The target was a DUF2750 domain-containing protein from Capnocytophaga, possibly a single domain of it: MQQELLDSYYHFIREVVTTQTVYCLRDVQSEYVAACTSNDFVSQDQEEEVGVFVFWSEKEAAEACQKEEWEEYKVDEIPLSEFMEEWCLDMYQDDIVAGINFSSDLYGYEESALELLKTLIDEVEVQRVSLSFNSFTSLDDLKEYVKENEIE

The starting design was a 93-residue minibinder: SRVITLALPDGFEASIEEAPGNSDLYLVRVRGEDAPRLKEVVARLVEELEGEGAEVEVAPGMIGLRVRVRIDVEDPMEFIERKLRRVAEEVLQ

Folding the sequences together gives this model.
């Protein structure tokens, strides 16, 4: 069970770097992305629930989760470079956790947005993929920014 | 880098900041519960900024819209802030 979630997480990492596309579910009326409450993370004061935004490596996996509270949501695409430089950093700043490749049971691996970003950077380097960023001049520039802003 | 945070009418919010690794790019984030009015605020802001010669790109954000702005004016942060406040007042009130 835990290994299965971890396998699905690393599948996400490899696949989104290969395709350079991340999928989410978005409510067309509110423009909000699919969110839920964390099963694995608690706030620093342990009195607040931690929000999770959910992402998938494949369109079909996201479609399998269009049910219950997300029934009316539509699949949307996020370019990998935008996901890395804007989404992950914004989520980290807002203390929002990433839910990765949730199954049709609306459950899956959860990870810190900053750790997810670091893992994606490593995979981009492994696959030797070229990415263009808006906010950063290069992957190395983004990587240095992450190092300087990491909370220990 | 400096971040300007704005409280706008009807519970709308925005922020403006210089992109972390790119000093000629400004990132505007606008959010609010009413998506049609959110889109109208952003569309009007884009029209105003492009009218001043800006390069502007809009993208969906996590809980709102993001606007990427390149503009050659004195103090772009303050310039964008003034335009956004005016547009928000016209659309939201």
């Amino acid at each position: 069970m835990q290994q299965e979630l971890l396998d699905s997480y690393y599948h996400f990492i490899r696949e989104v770097v290969t395709t350079q596309t991340v999928y989410c579910l978005r409510d067309v009326q509110s423009e909000y992305v699919a969110a839920c409450t964390s099963n694995d993370f608690v706030s620093q004061d342990q009195e607040e629930e931690v929000g999770v935004f959910v992402f998938w490596s494949e369109k079909e996996a996201a479609e399998a989760c269009q049910k219950e509270e997300w029934e009316e949501y539509k699949v949307d695409e996020i370019p990998l470079s935008e996901f890395m430089e804007e989404w992950c950093l914004d989520m980290y700043q807002d203390d929002i956790v990433a839910g990765i490749n949730f199954s049709s049971d609306l459950y899956g691996y959860e990870e810190s947005a900053l750790e997810l970003l670091k893992t994606l950077i490593d995979e981009v380097e492994v696959q030797r993929v070229s990415l263009s960023f808006n906010s950063f001049t290069s992957l190395d520039d983004l990587k240095e920014y992450v190092k300087e802003n990491e909370i220990e | 880098s400096r971040v300007i945070t704005l409280a706008l009418p009807d519970g709308f919010e925005a922020s403006i900041e210089e992109a972390p690794g790119n000093s000629d790019l400004y990132l505007v984030r606008v959010r609010g519960e009413d998506a049609p009015r959110l889109k109208e605020v952003v569309a009007r802001l884009v029209e105003e900024l492009e009218g001043e010669g800006a390069e502007v790109e809009v993208a969906p954000g996590m809980i709102g819209l993001r606007v990427r702005v390149r503009i050659d004016v004195e103090d772009p942060m303050e310039f964008i802030e003034r335009k956004l406040r005016r547009v928000a007042e016209e659309v939201l009130q």

The site on the target combined acidic helical residues (E82, E86, D90, D94), aromatics (Y32, F53, W87, Y145), the strand residues R26 and D76, and loops at 28–33 and 134–136. All structures and binding effects described here were computed, and however believable, they remain predictions. Each design was built on and compared with the incumbent, the best design up to that point.

## Design 1: positions 20 and 66

P20N/R66I, in a loop and strand 5 of the binder, was expected to reduce affinity. P20 had rested against target F136 and Y145, and R66 had formed salt bridges with target E82 and E86. The variant could not be placed reliably. Asparagine is a polar match for aromatic rings and isoleucine cannot pair with acids, so either replacement could have been responsible.

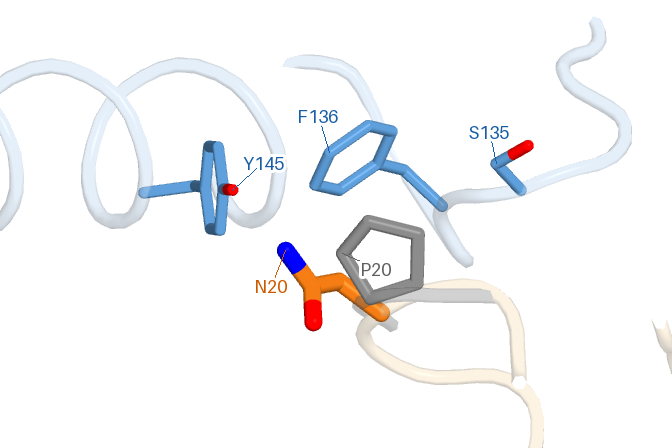
P20N laid onto the earlier pose, with the old side chain gray, the new one orange, and target S135, F136 and Y145 blue. Throughout, dashed lines are the polar contacts of just the one model drawn; the discussion ignores those that don't recur across predictions.

## Design 2: positions 29 and 63

R29K/I63K, in strand 3 and a loop, was expected to enhance affinity greatly. K29 kept the salt bridge to target D90. Where I63 had met target Y32, the longer K63 also reached F53, presumably using its hydrocarbon stem. Binder A35 and L38 gained contacts with target Q29 and E31, respectively, while binder G21 lost a backbone hydrogen bond. Neither replacement could be credited alone, and both entered the incumbent.

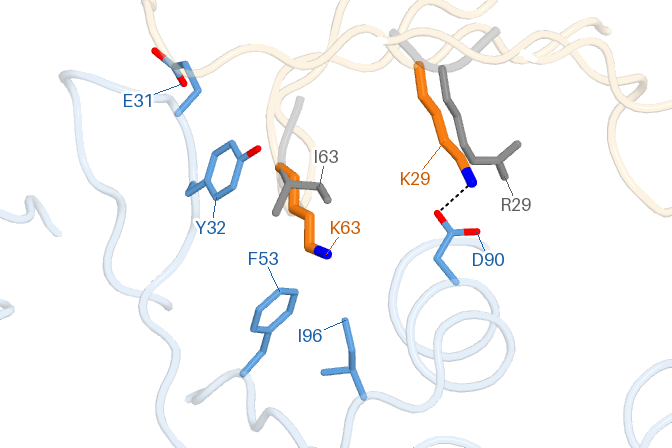
I63K and R29K near target Y32, F53 and D90.

## Design 3: position 63

The loop replacement K63M was expected to enhance affinity. Methionine lay against target Y32 and F53, just as lysine had. The likely advantage was chemical: it offered similar reach without bringing a charge to an aromatic surface. M63 was carried forward.

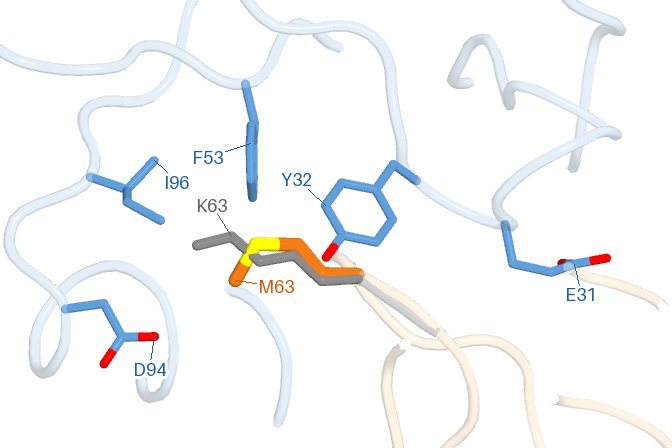
K63M beside target Y32, F53 and I96.

## Design 4: positions 20 and 60

A large reduction in affinity was expected from P20S/P60F, in a loop and strand 4. No trustworthy pose emerged. Serine removed the ring that had met target F136 and Y145, while phenylalanine added bulk where P60 had only grazed target R26, D76, E82 and W87. Losing two prolines may also have loosened the backbone.

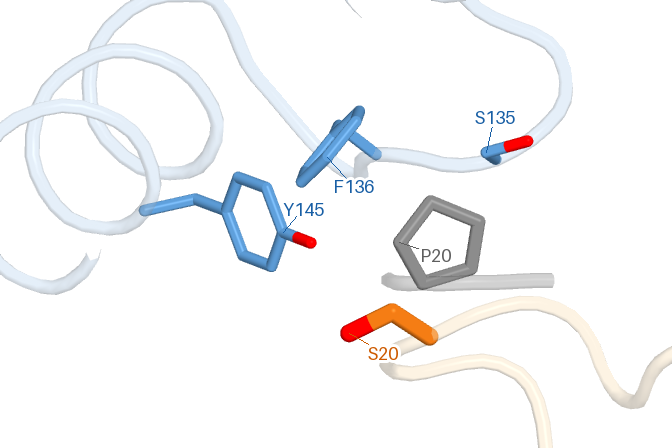
P20S laid onto the earlier pose, near target S135, F136 and Y145.

## Design 5: position 64

G64Y, in a loop, was expected to reduce affinity sharply. G64 had made a backbone hydrogen bond with target E31. Tyrosine bonded to target D90 instead, and binder A35 lost its backbone bond to target Q29. New contacts between binder residues 19–21 and target S135 did not compensate. The bulky ring probably disturbed a close backbone fit that glycine allowed.

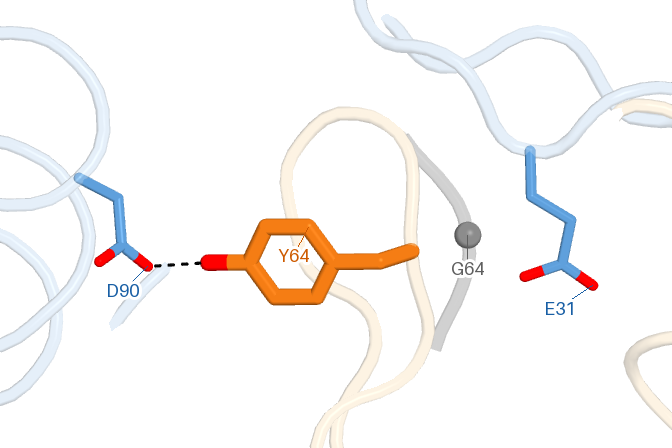
G64Y with target E31 and D90.

## Design 6: positions 27 and 63

With L27I/M63K, in strand 3 and a loop, expected affinity was reduced. L27 had no consistent target partner, and I27 merely brushed target E86. K63 still met target Y32 and F53. Since this reversed design 3, the returning charge may have been enough to explain the decline.

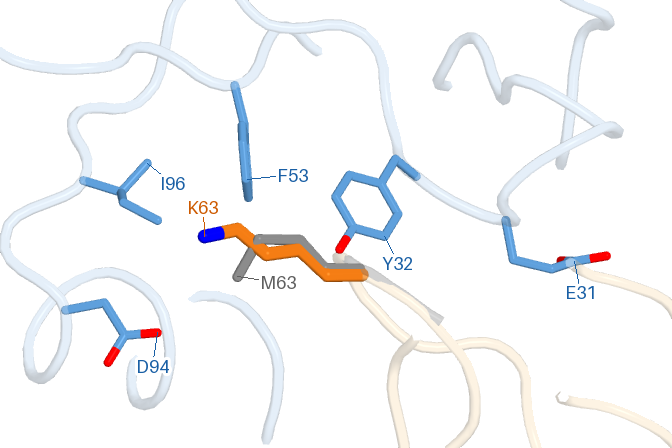
M63K beside target Y32, F53 and I96.

## Design 7: positions 46 and 60

V46A/P60R, in helix 1 and strand 4, was expected to enhance affinity. Neither valine nor alanine at 46 engaged the target consistently. R60 turned proline's glancing contacts into a salt bridge with target D76 and lay against target R26, despite their like charges. Binder R31 also settled against target Y32. The salt bridge was the likeliest explanation, although the replacements were not separated. Both joined the incumbent.

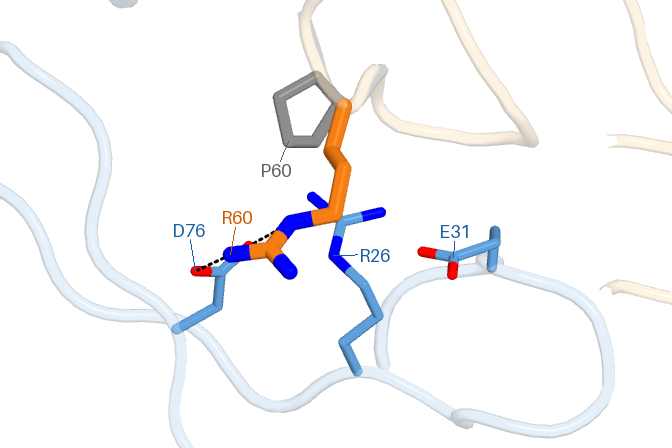
P60R among target R26, E31 and D76.

## Design 8: positions 23 and 60

S23A/R60D, in a loop and strand 4, was expected to reduce affinity substantially. Position 23 had no lasting target contact before or after. D60 still touched target R26, but gave up the salt bridge and put a negative charge near target E31 and D76. Those acids apparently outweighed any attraction to R26.

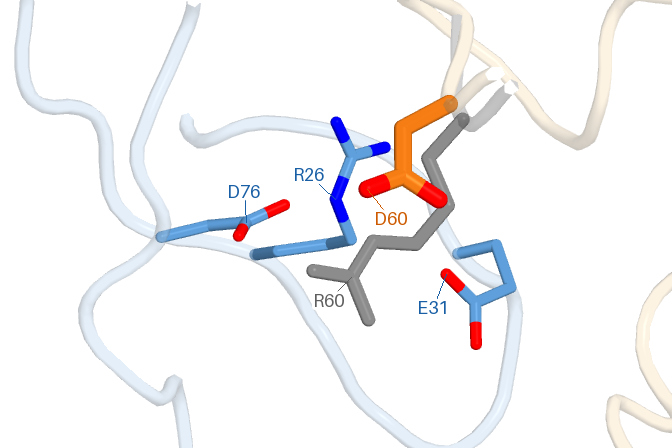
R60D among target R26, E31 and D76.

## Design 9: positions 25 and 60

For L25P/R60K, in a loop and strand 4, the expectation was greatly reduced affinity. P25 lost leucine's contacts with target N134 and S135. K60 stayed near the positive target R26 without bridging to D76, suggesting that arginine's reach mattered as well as its charge. Binder R68 also lost its salt bridge to target E82. Either replacement could have contributed.

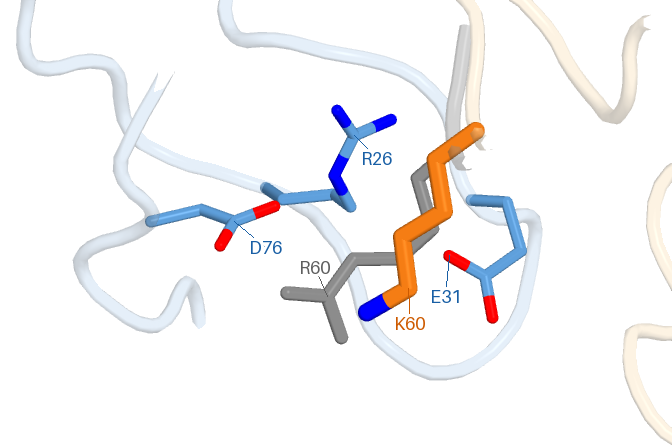
R60K among target R26, E31 and D76.

## Design 10: positions 35 and 60

A35V/R60P, in helix 1 and strand 4, was expected to reduce affinity. A35 had nestled against target Q29 and made a backbone hydrogen bond with it. The branched valine met target S30 and E31 instead, perhaps being too large for that close approach. Restoring proline at 60 also removed the salt bridge to target D76.

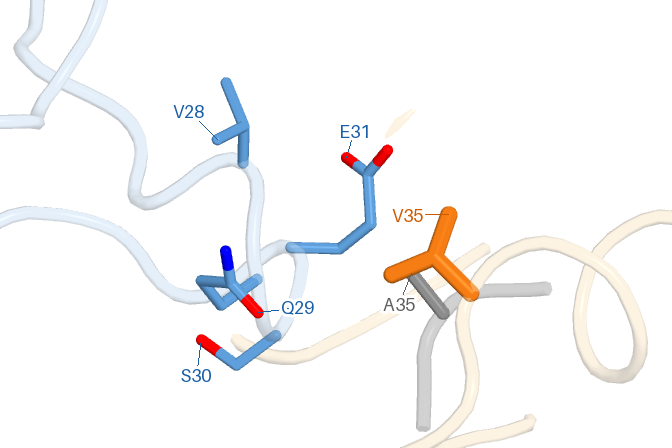
A35V beside target Q29, S30 and E31.

## Design 11: position 70

Reduced affinity was expected for R70G, in strand 5. Arginine had donated a hydrogen bond to the backbone of target N134, whereas glycine made no regular contact. The cost could have come from that bond or from glycine's tendency to destabilize strands.

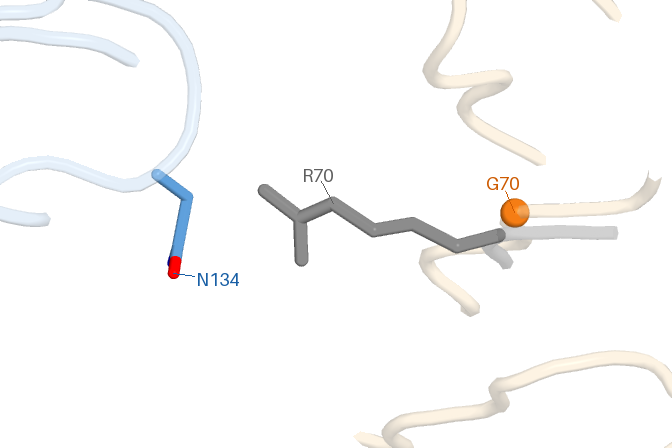
R70G near target N134.

## Design 12: positions 29 and 57

K29F/E57D, in strands 3 and 4, was expected to reduce affinity markedly. The uncharged F29 only skimmed target D90, where lysine had formed a salt bridge, and the shorter D57 lost a faint contact with target N134. Binder R66 and R68 also lost their bridges to target D90 and E82, respectively. Despite a new bridge from binder R60 to target E31, weaker pairing with the acidic helical surface probably dominated.

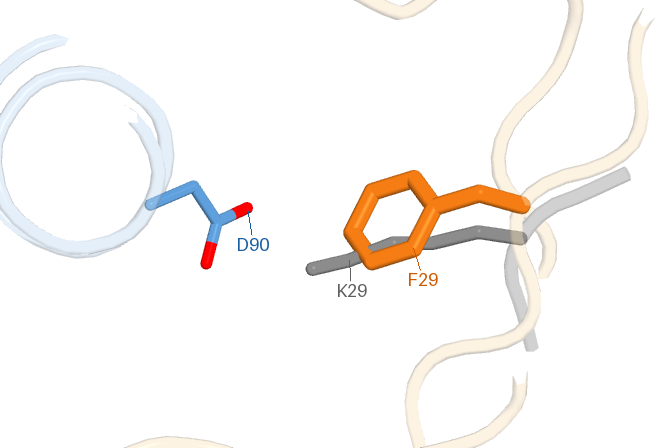
K29F near target D90.

## Design 13: positions 66 and 70

R66K/R70E, both in strand 5, was expected to leave affinity about unchanged. R66 had bridged to target E86 and D90, and K66 retained the E86 bridge. E70 lost the hydrogen bond to target N134, while binder P20 gained contact with target L89. The N134 bond thus seemed dispensable here, hinting that glycine itself was part of the problem in design 11. The incumbent stayed.

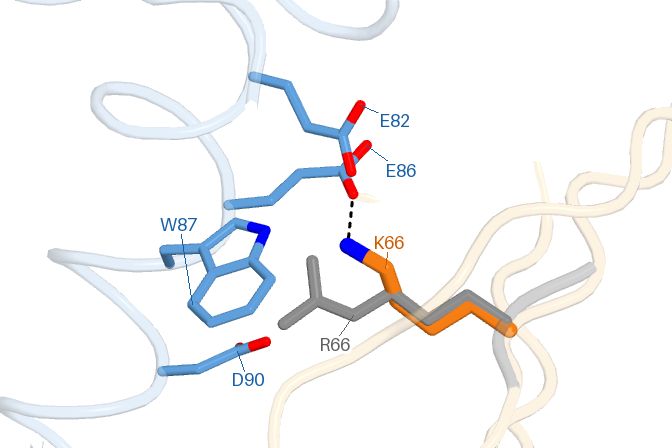
R66K near target E82, E86, W87 and D90.

## Design 14: positions 20 and 61

The loop replacements P20I/G61N were expected to reduce affinity severely. The complex could not be modelled with any certainty. Isoleucine kept a nonpolar side chain where P20 had met target F136 and Y145, but lacked proline's rigidity. Asparagine added bulk where the G61 backbone had bonded to target R26. Either could have distorted its loop.

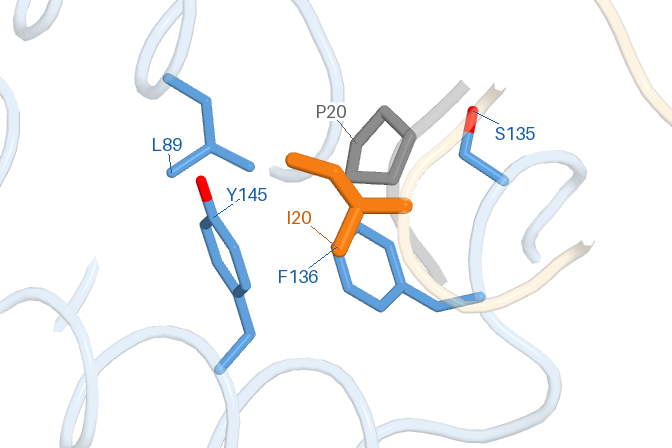
P20I near target L89, S135, F136 and Y145.

## Design 15: positions 31 and 34

Affinity was expected to be reduced by R31K/D34Y, in strand 3 and a loop. Binder R31 had lain against target Y32, which lysine scarcely reached. Position 34 only grazed target Q29 with either side chain. Arginine's flat guanidinium group may have suited the aromatic ring better, though an effect of Y34 could not be excluded.

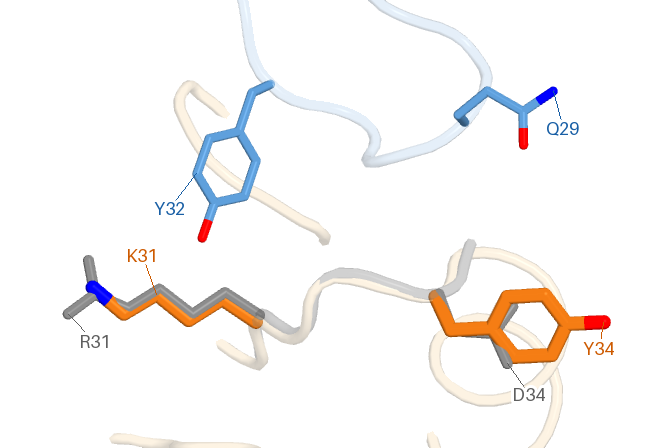
R31K and D34Y near target Y32 and Q29.

## Design 16: positions 38 and 63

L38K/M63R, in helix 1 and a loop, was expected to reduce affinity considerably. K38 exchanged leucine's contact with target E31 for a hydrogen bond to the target S30 backbone. R63 kept target Y32 and F53 and added a salt bridge to D94. Binder R31 also bridged to D94 but left Y32. The new polar contacts may not have repaid the cost of stripping water from charges at formerly nonpolar positions.

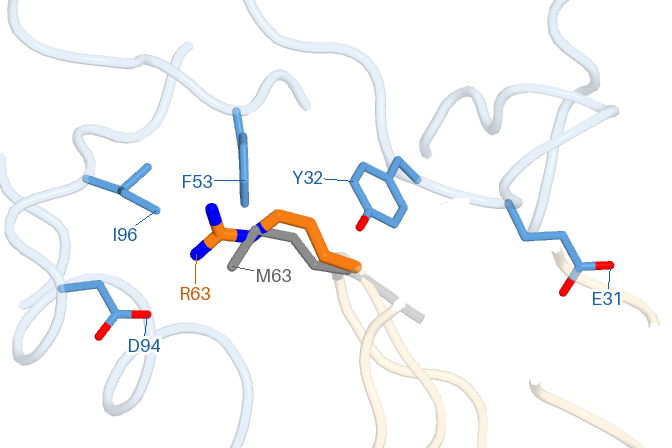
M63R near target Y32, F53 and D94.

## Design 17: positions 68 and 70

R68T/R70Y, both in strand 5, was expected to bring a large reduction in affinity. R68 had bridged to target E82 and E86 and touched N134, and R70 had bonded to the N134 backbone. Neither new residue held a target contact, and binder L25 also left N134. Since design 13 had tolerated losing R70, the loss of R68 was the likelier cause.

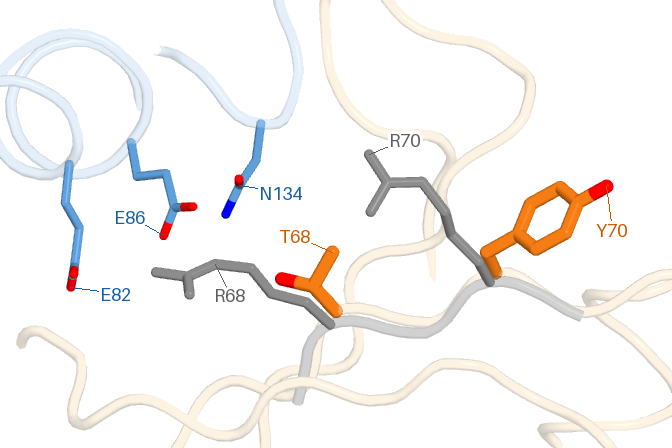
R68T and R70Y near target E82, E86 and N134.

## The resulting binder

Design 7 was the best overall, carrying R29K/V46A/P60R/I63M. Its interface was confidently modelled, and it was expected to enhance affinity greatly over the start.

Its sequence was: SRVITLALPDGFEASIEEAPGNSDLYLVKVRGEDAPRLKEVVARLAEELEGEGAEVEVARGMMGLRVRVRIDVEDPMEFIERKLRRVAEEVLQ

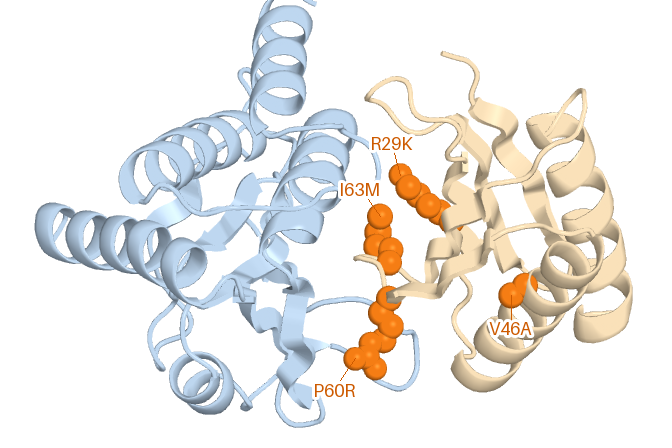
The final complex, with the target pale blue, the binder pale orange, and side chains that differ from the start as orange spheres.

## What this target wants

The predictions favored positive binder side chains facing the target's acids: K29 at D90, R68 at E82 and E86, arginine or lysine at 66 near E86, and arginine specifically at 60 for D76. On the aromatic surface they favored long, uncharged M63 against target Y32 and F53. Beside it, binder M62 met target F53, W87 and M91, although it was never varied.

The favored design also kept small residues where backbone hydrogen bonds formed (binder A35, G61 and G64), with P20 against target F136 and Y145, and L25, R31 and L38 along the target's loops. Most of these preferences were inferred from paired replacements.

The predictions disfavored bulk at binder position 64, glycine at 70, charge at 63, an acid at 60, and neutral residues at 29 or 68. An added hydrogen bond or salt bridge did not raise expected affinity when it came at the expense of the existing close fit.